# Mutating a minibinder against an MPN domain

The target is an MPN domain-containing protein from Acidobacteriota.

Target sequence: MAADRRLIITGDVEHAIRAHGQETYPHECCGALVGKGDIVTTVVALPNTTEEGPRRRFLVRPSDYRQAERRATEMGGELLGFYHSHPDHPSRPSQYDLDHAWPTFAYIIVSVMNGAAADMTVWYLKNDRSSFEEGSLDHGENSHSDSAQTVHRQAGRG

Starting binder sequence: MKDRSERRTPKETTRAARAVIRAFIALWALLEQRRALRRRGEDGDAYLRAIKAQAAAVRRRLAGDDLLLRLFESLFRLALRYYQ

Every structure and binding change described here is predicted by a computational model, and none is measured.

## Trial 1: I21A+F24R

Swap in I21A+F24R and the design ends up a weaker predicted binder. On the binder's first helix, I21 rests against target Y65 and W102, and F24 against target P62. The mutant cannot be placed reliably on the target. Lost hydrophobic contact is a plausible cause, though neither mutation can be singled out. The starting design remains the baseline.

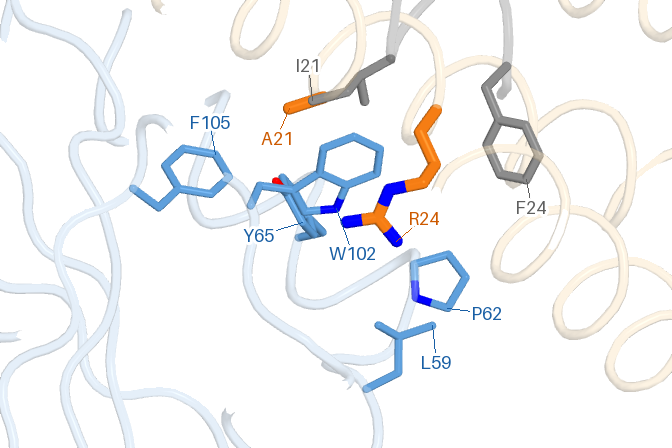
I21A+F24R near target P62, Y65 and W102, with old side chains gray, new ones orange and target residues blue. Each close-up shows one of several predicted models, with close polar atoms joined by dashes; the text goes by what most predictions agree on, which may be fewer bonds.

## Trial 2: L78T

Compared with the baseline, L78T is predicted to greatly enhance affinity. On the binder's third helix, leucine leans on target H100, whereas threonine only grazes target D99 and R129. Elsewhere, binder R18 gains a hydrogen bond to the backbone of target T104. Removing a bulky, greasy group from this polar patch may let the binder settle differently. L78T joins the baseline.

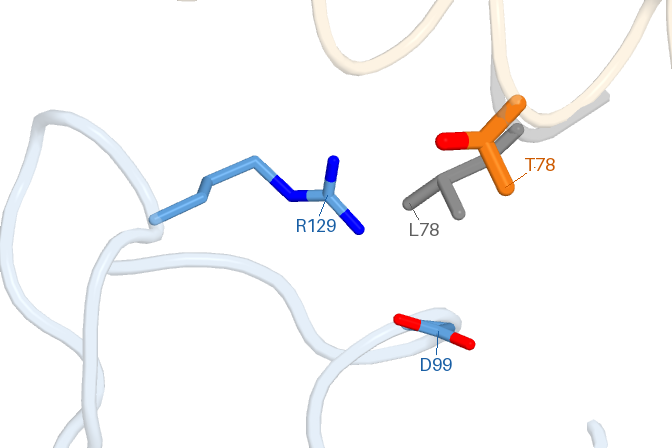
L78T near target D99 and R129, with the old binder laid onto the new pose.

## Trial 3: A17I+F24H

Placed in the baseline, A17I+F24H brings a large favorable shift in modelled binding. Binder A17 hardly reaches target T104, while isoleucine fits against P103, T104 and N127. Histidine meets target W102, which F24 only skims in this baseline, and binder Y82 gains a hydrogen bond to target H100. Fuller coverage of these loops probably helps, although the credit cannot be divided. Both mutations carry forward.

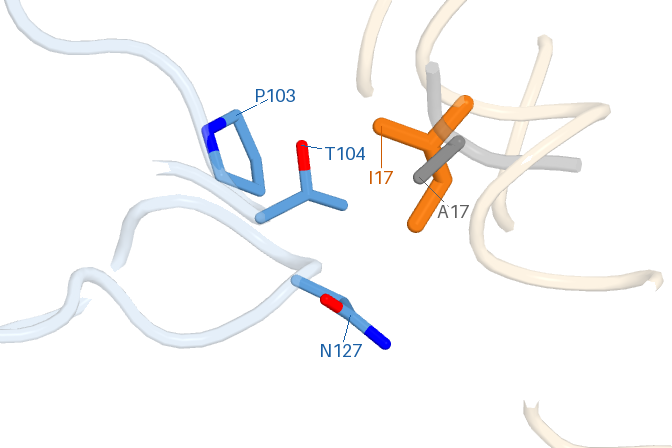
A17I beside target P103, T104 and N127.

## Trial 4: I21M

In the modelled complex, the I21M variant binds far less favorably than the baseline. Isoleucine nestles among the target's aromatic Y65, W102 and F105, and methionine keeps only the latter two. Binder R22 also loses its salt bridge to target E69, and binder Y82 leaves target H100. A flexible, unbranched chain seems a poorer fit for this cluster, so I21 stays.

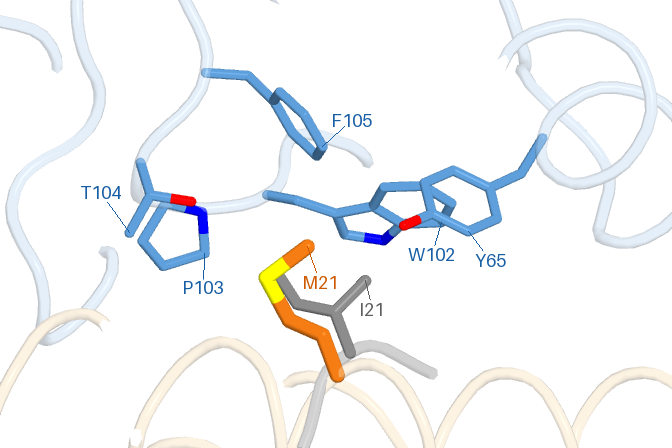
I21M among target Y65, W102 and F105.

## Trial 5: R22P+R35Q

Introduce R22P+R35Q and predicted binding weakens, so the pair is dropped. Proline removes binder R22's salt bridge with target E69 and, lacking a backbone NH, may disturb the first helix. Neither residue at binder position 35 holds a lasting contact here, making R22P the likelier, though unproven, cause.

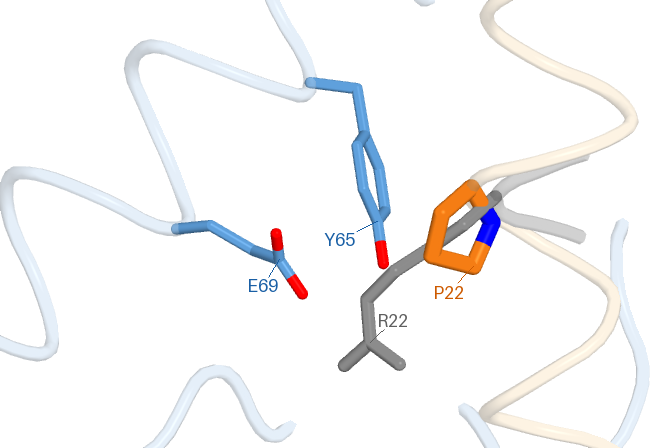
R22P near target Y65 and E69.

## Trial 6: I21L+L67Y

I21L+L67Y is predicted to sharply reduce affinity and is set aside. Leucine still touches target Y65, W102 and F105. At binder position 67, tyrosine gives up target D128 but stays against N127, hydrogen bonding to its backbone. These local changes hardly explain so large a drop. Binder R18 stops packing against target T104 and binder Y82 loses target H100, suggesting a wider shift in fit.

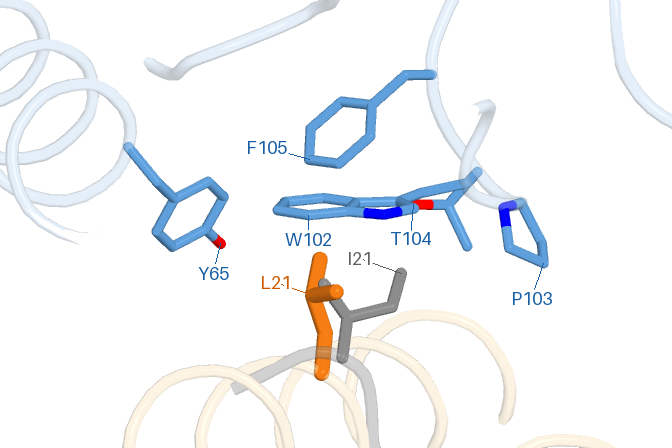
I21L among target Y65, W102 and F105.

## Trial 7: I25V

I25V leaves computed binding about where it was. Valine is a carbon smaller but keeps isoleucine's branching and its contacts with target P62, Y65 and W102. Binder Y82 loses target H100 here too, so that loss alone is unlikely to explain the earlier drops. The baseline is unchanged.

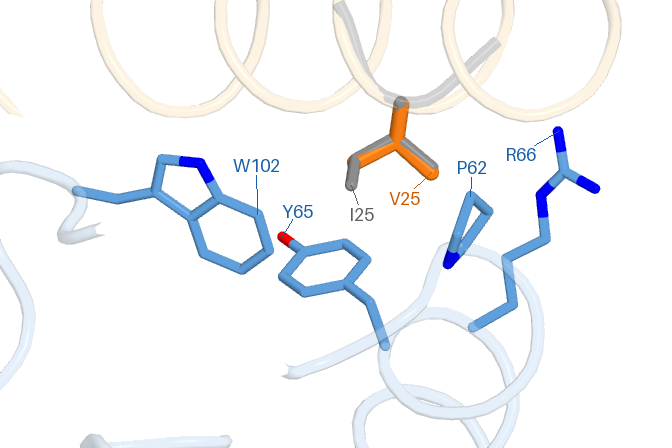
I25V against target P62, Y65 and W102.

## Trial 8: A29I+R35Y

In the modelled complex, A29I+R35Y binds about as favorably as the baseline and is not adopted. Isoleucine keeps alanine's contact with target P62 and adds R66. Tyrosine reaches target G53 and P54, where arginine had no stable partner. These gains may be offset as binder W28 and Y82 lose target R61 and H100, respectively.

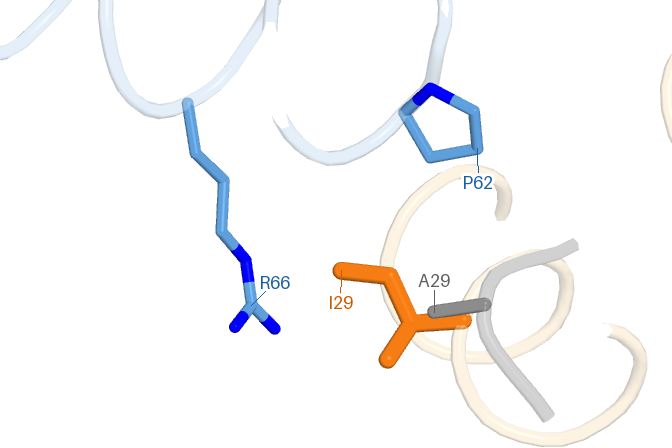
A29I beside target P62 and R66.

## Trial 9: I25Y+R39H

Swap in I25Y+R39H and the design is predicted to bind much more weakly. Tyrosine retains target P62, Y65 and W102, adds R61 and hydrogen bonds to the V60 backbone, while binder W28 loses target R61. Binder position 39 has no consistent partner before or after. The ring may be too bulky for a site where valine suffices, though it is not tested alone. Neither mutation is kept.

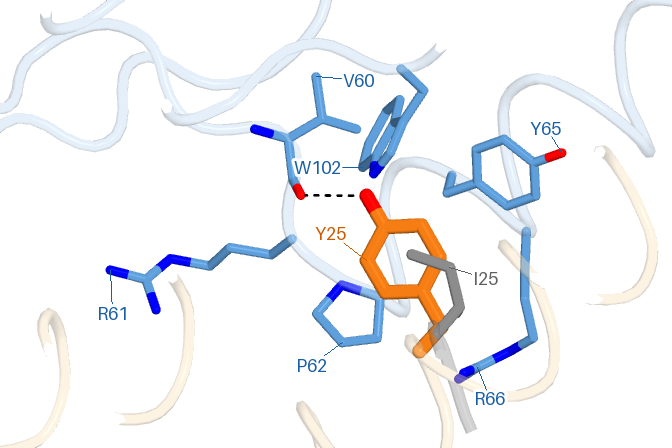
I25Y near target V60, R61, P62, Y65 and W102.

## Trial 10: I17L+R35K

I17L+R35K is expected to roughly preserve affinity, and the baseline stands. Leucine loses target P103 but holds T104 and N127, while lysine, like the arginine it replaces, finds no lasting contact. Binder position 17 appears to accept either branched hydrophobic residue.

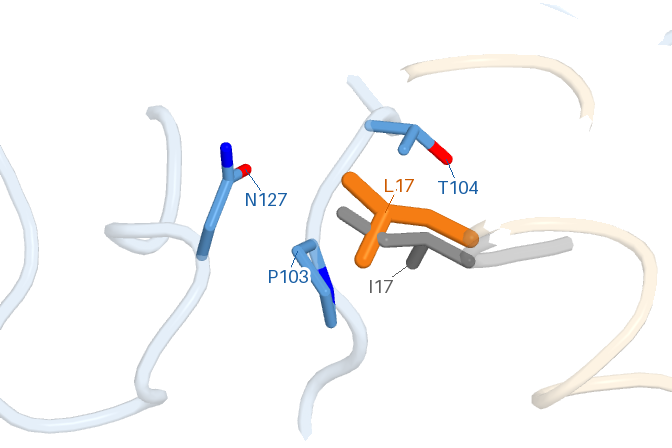
I17L beside target P103, T104 and N127.

## Trial 11: W28R

Placed in the baseline, W28R leaves predicted binding essentially unchanged. Tryptophan spreads across target V60, R61 and P62, whereas arginine touches P62 and hydrogen bonds to the V60 backbone. Binder E32 loses its salt bridge to target R61, but the backbone of binder S74 gains a hydrogen bond to target R129. The large ring looks dispensable, although W28R is not carried forward.

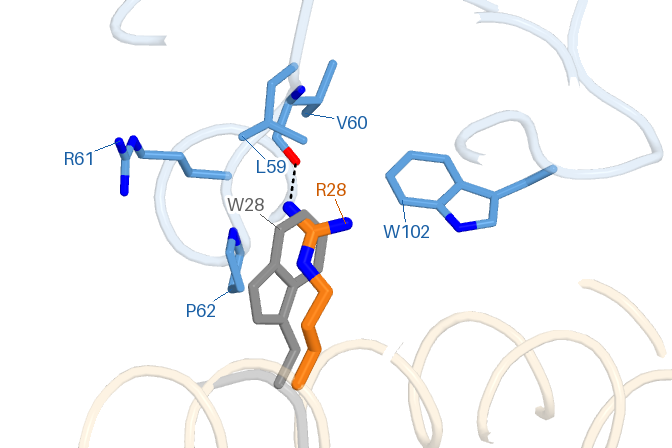
W28R alongside target V60, R61 and P62.

## Trial 12: I25V+W28M

The I25V+W28M variant is predicted to bind more favorably than the baseline and takes its place. Valine keeps target P62, Y65 and W102, while methionine narrows tryptophan's footprint to P62. The backbone of binder S74 again gains a hydrogen bond to target R129. Since I25V alone makes little difference, the gain seems to need W28M, by itself or together with valine. Slimmer side chains may sit more comfortably around target P62.

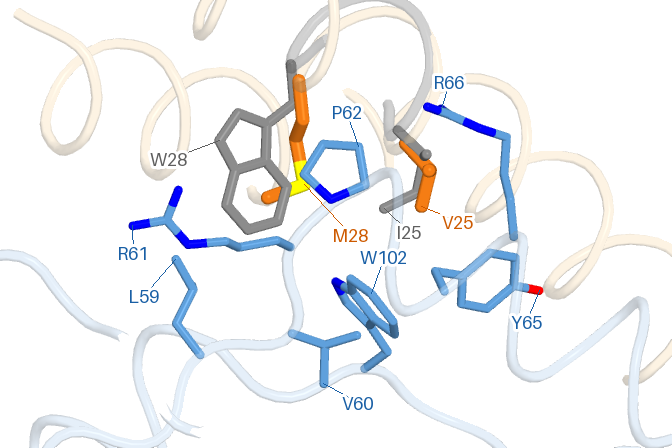
I25V+W28M near target V60, R61, P62, Y65 and W102.

## Trial 13: T14V+R35Q

With T14V+R35Q, the design is predicted to bind much like the baseline, which stays. Valine touches target T104 just as the similarly shaped threonine does, suggesting the binder's hydroxyl is unnecessary. In this baseline, binder R35 forms a salt bridge with target E51, and glutamine gives it up at no evident net cost.

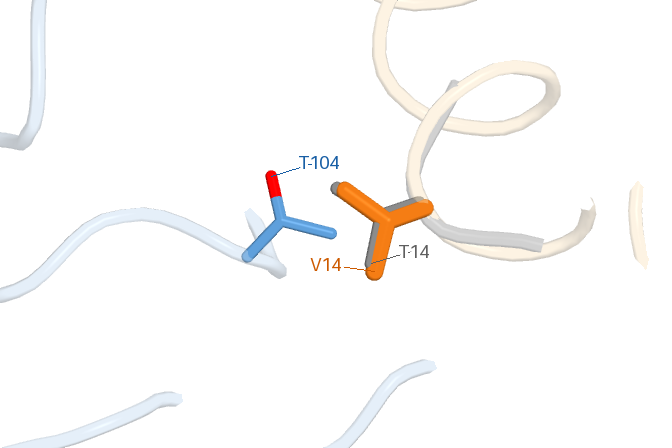
T14V beside target T104.

## Trial 14: T78D+Y82F

T78D+Y82F is predicted to hold affinity about level and is not kept. Threonine merely brushes target D99, H100 and R129, whereas aspartate forms a salt bridge with R129. Phenylalanine preserves tyrosine's contact with target L59. The new charge pair may be offset by the cost of shedding water or by repulsion from target D99.

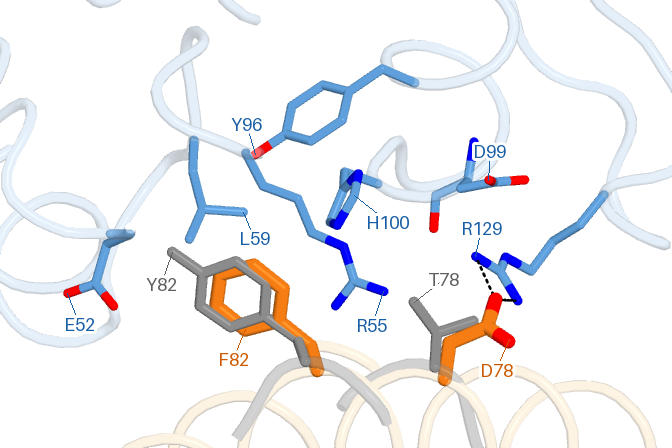
T78D+Y82F near target L59, D99, H100 and R129.

## Trial 15: A29W+L75E

A29W+L75E shifts modelled binding unfavorably and is discarded. Despite its bulk, tryptophan contacts only target P62, as alanine does. Glutamate keeps leucine's contact with target R129 without forming a salt bridge, and also meets W102, perhaps an awkward neighbor for a negative charge. The salt bridge from binder R35 to target E51 disappears, as does the backbone hydrogen bond from binder S74 to target R129. Either mutation could be responsible.

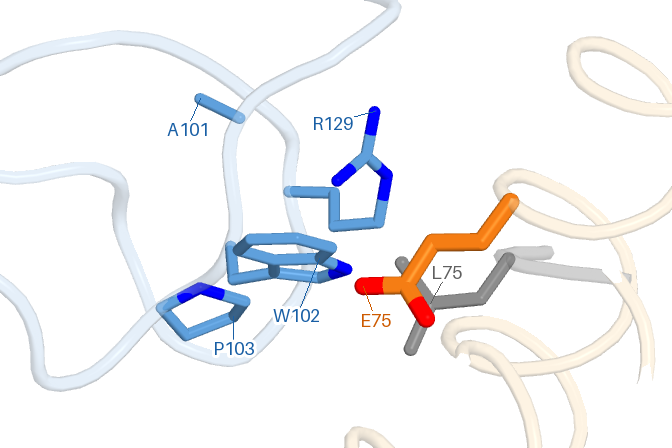
L75E near target W102 and R129.

## Trial 16: A29I+T78N

In the computed complex, A29I+T78N binds less favorably, so the baseline holds. Isoleucine again extends from target P62 to R66, and asparagine replaces threonine's glancing contacts with a hydrogen bond to the backbone of target D99. The same binder R35 and S74 links break as in trial 15, so the local gains may come at the expense of the overall fit.

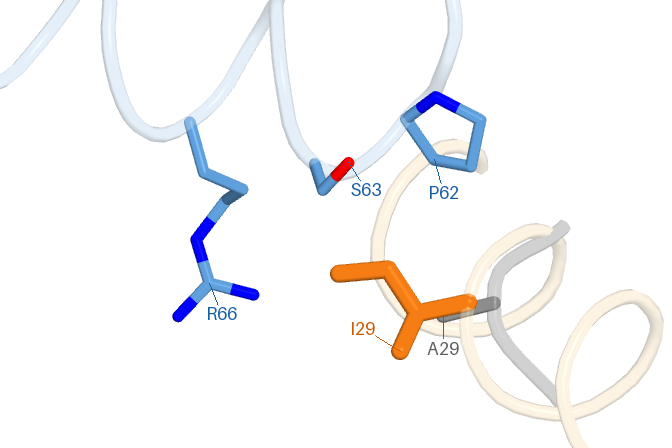
A29I near target P62, S63 and R66.

## Trial 17: R18Y+Y82R

Swap in R18Y+Y82R and the result is a weaker predicted binder, which is not retained. Binder R18 hydrogen bonds to the backbones of target L79 and T104 and to the T104 side chain. Tyrosine still lies against target T104 and F105 but makes none of those bonds, and binder T14 and I17 also lose T104. Arginine at binder position 82 keeps target L59 and adds a hydrogen bond to the V60 backbone. The lost network probably outweighs that addition.

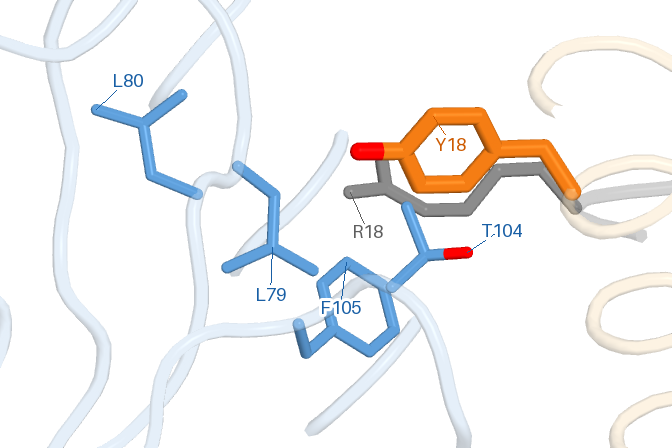
R18Y near target L79, T104 and F105.

## What this target wants from a binder

The best design carries A17I+F24H+I25V+W28M+L78T and is predicted to bind far better than the start, with a confidently modelled interface.

Final sequence: MKDRSERRTPKETTRAIRAVIRAHVALMALLEQRRALRRRGEDGDAYLRAIKAQAAAVRRRLAGDDLLLRLFESLFRTALRYYQ

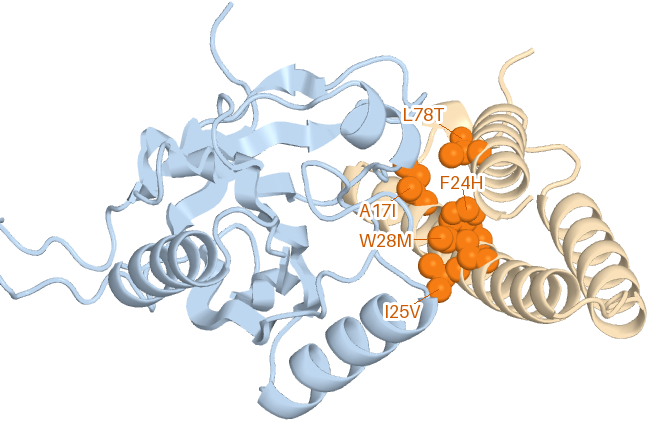
The final complex, with the target pale blue, the binder pale orange and side chains that differ from the start as orange spheres.

The predictions favor a first helix that lays medium-sized hydrophobic side chains across target P62, Y65 and the loop from W102 to F105. On the binder, that means isoleucine or leucine at 17, isoleucine at 21, and valine at 25 paired with methionine at 28. Binder H24 covers target W102, and alanine suffices at 29.

Around that core, they favor binder R18 for hydrogen bonds to target L79 and T104, and binder R22 opposite target E69. On the third helix, small, polar threonine is strongly preferred to leucine at 78, while binder L71, S74 and L75 gather around target R129.

The clearest thing to avoid is methionine at binder position 21. Paired mutations also argue, less directly, against alanine or leucine there, tyrosine at 18 or 25, proline at 22 and glutamate at 75. Extra contacts alone do not reliably improve predicted binding, so judge each side chain by what happens across the whole interface.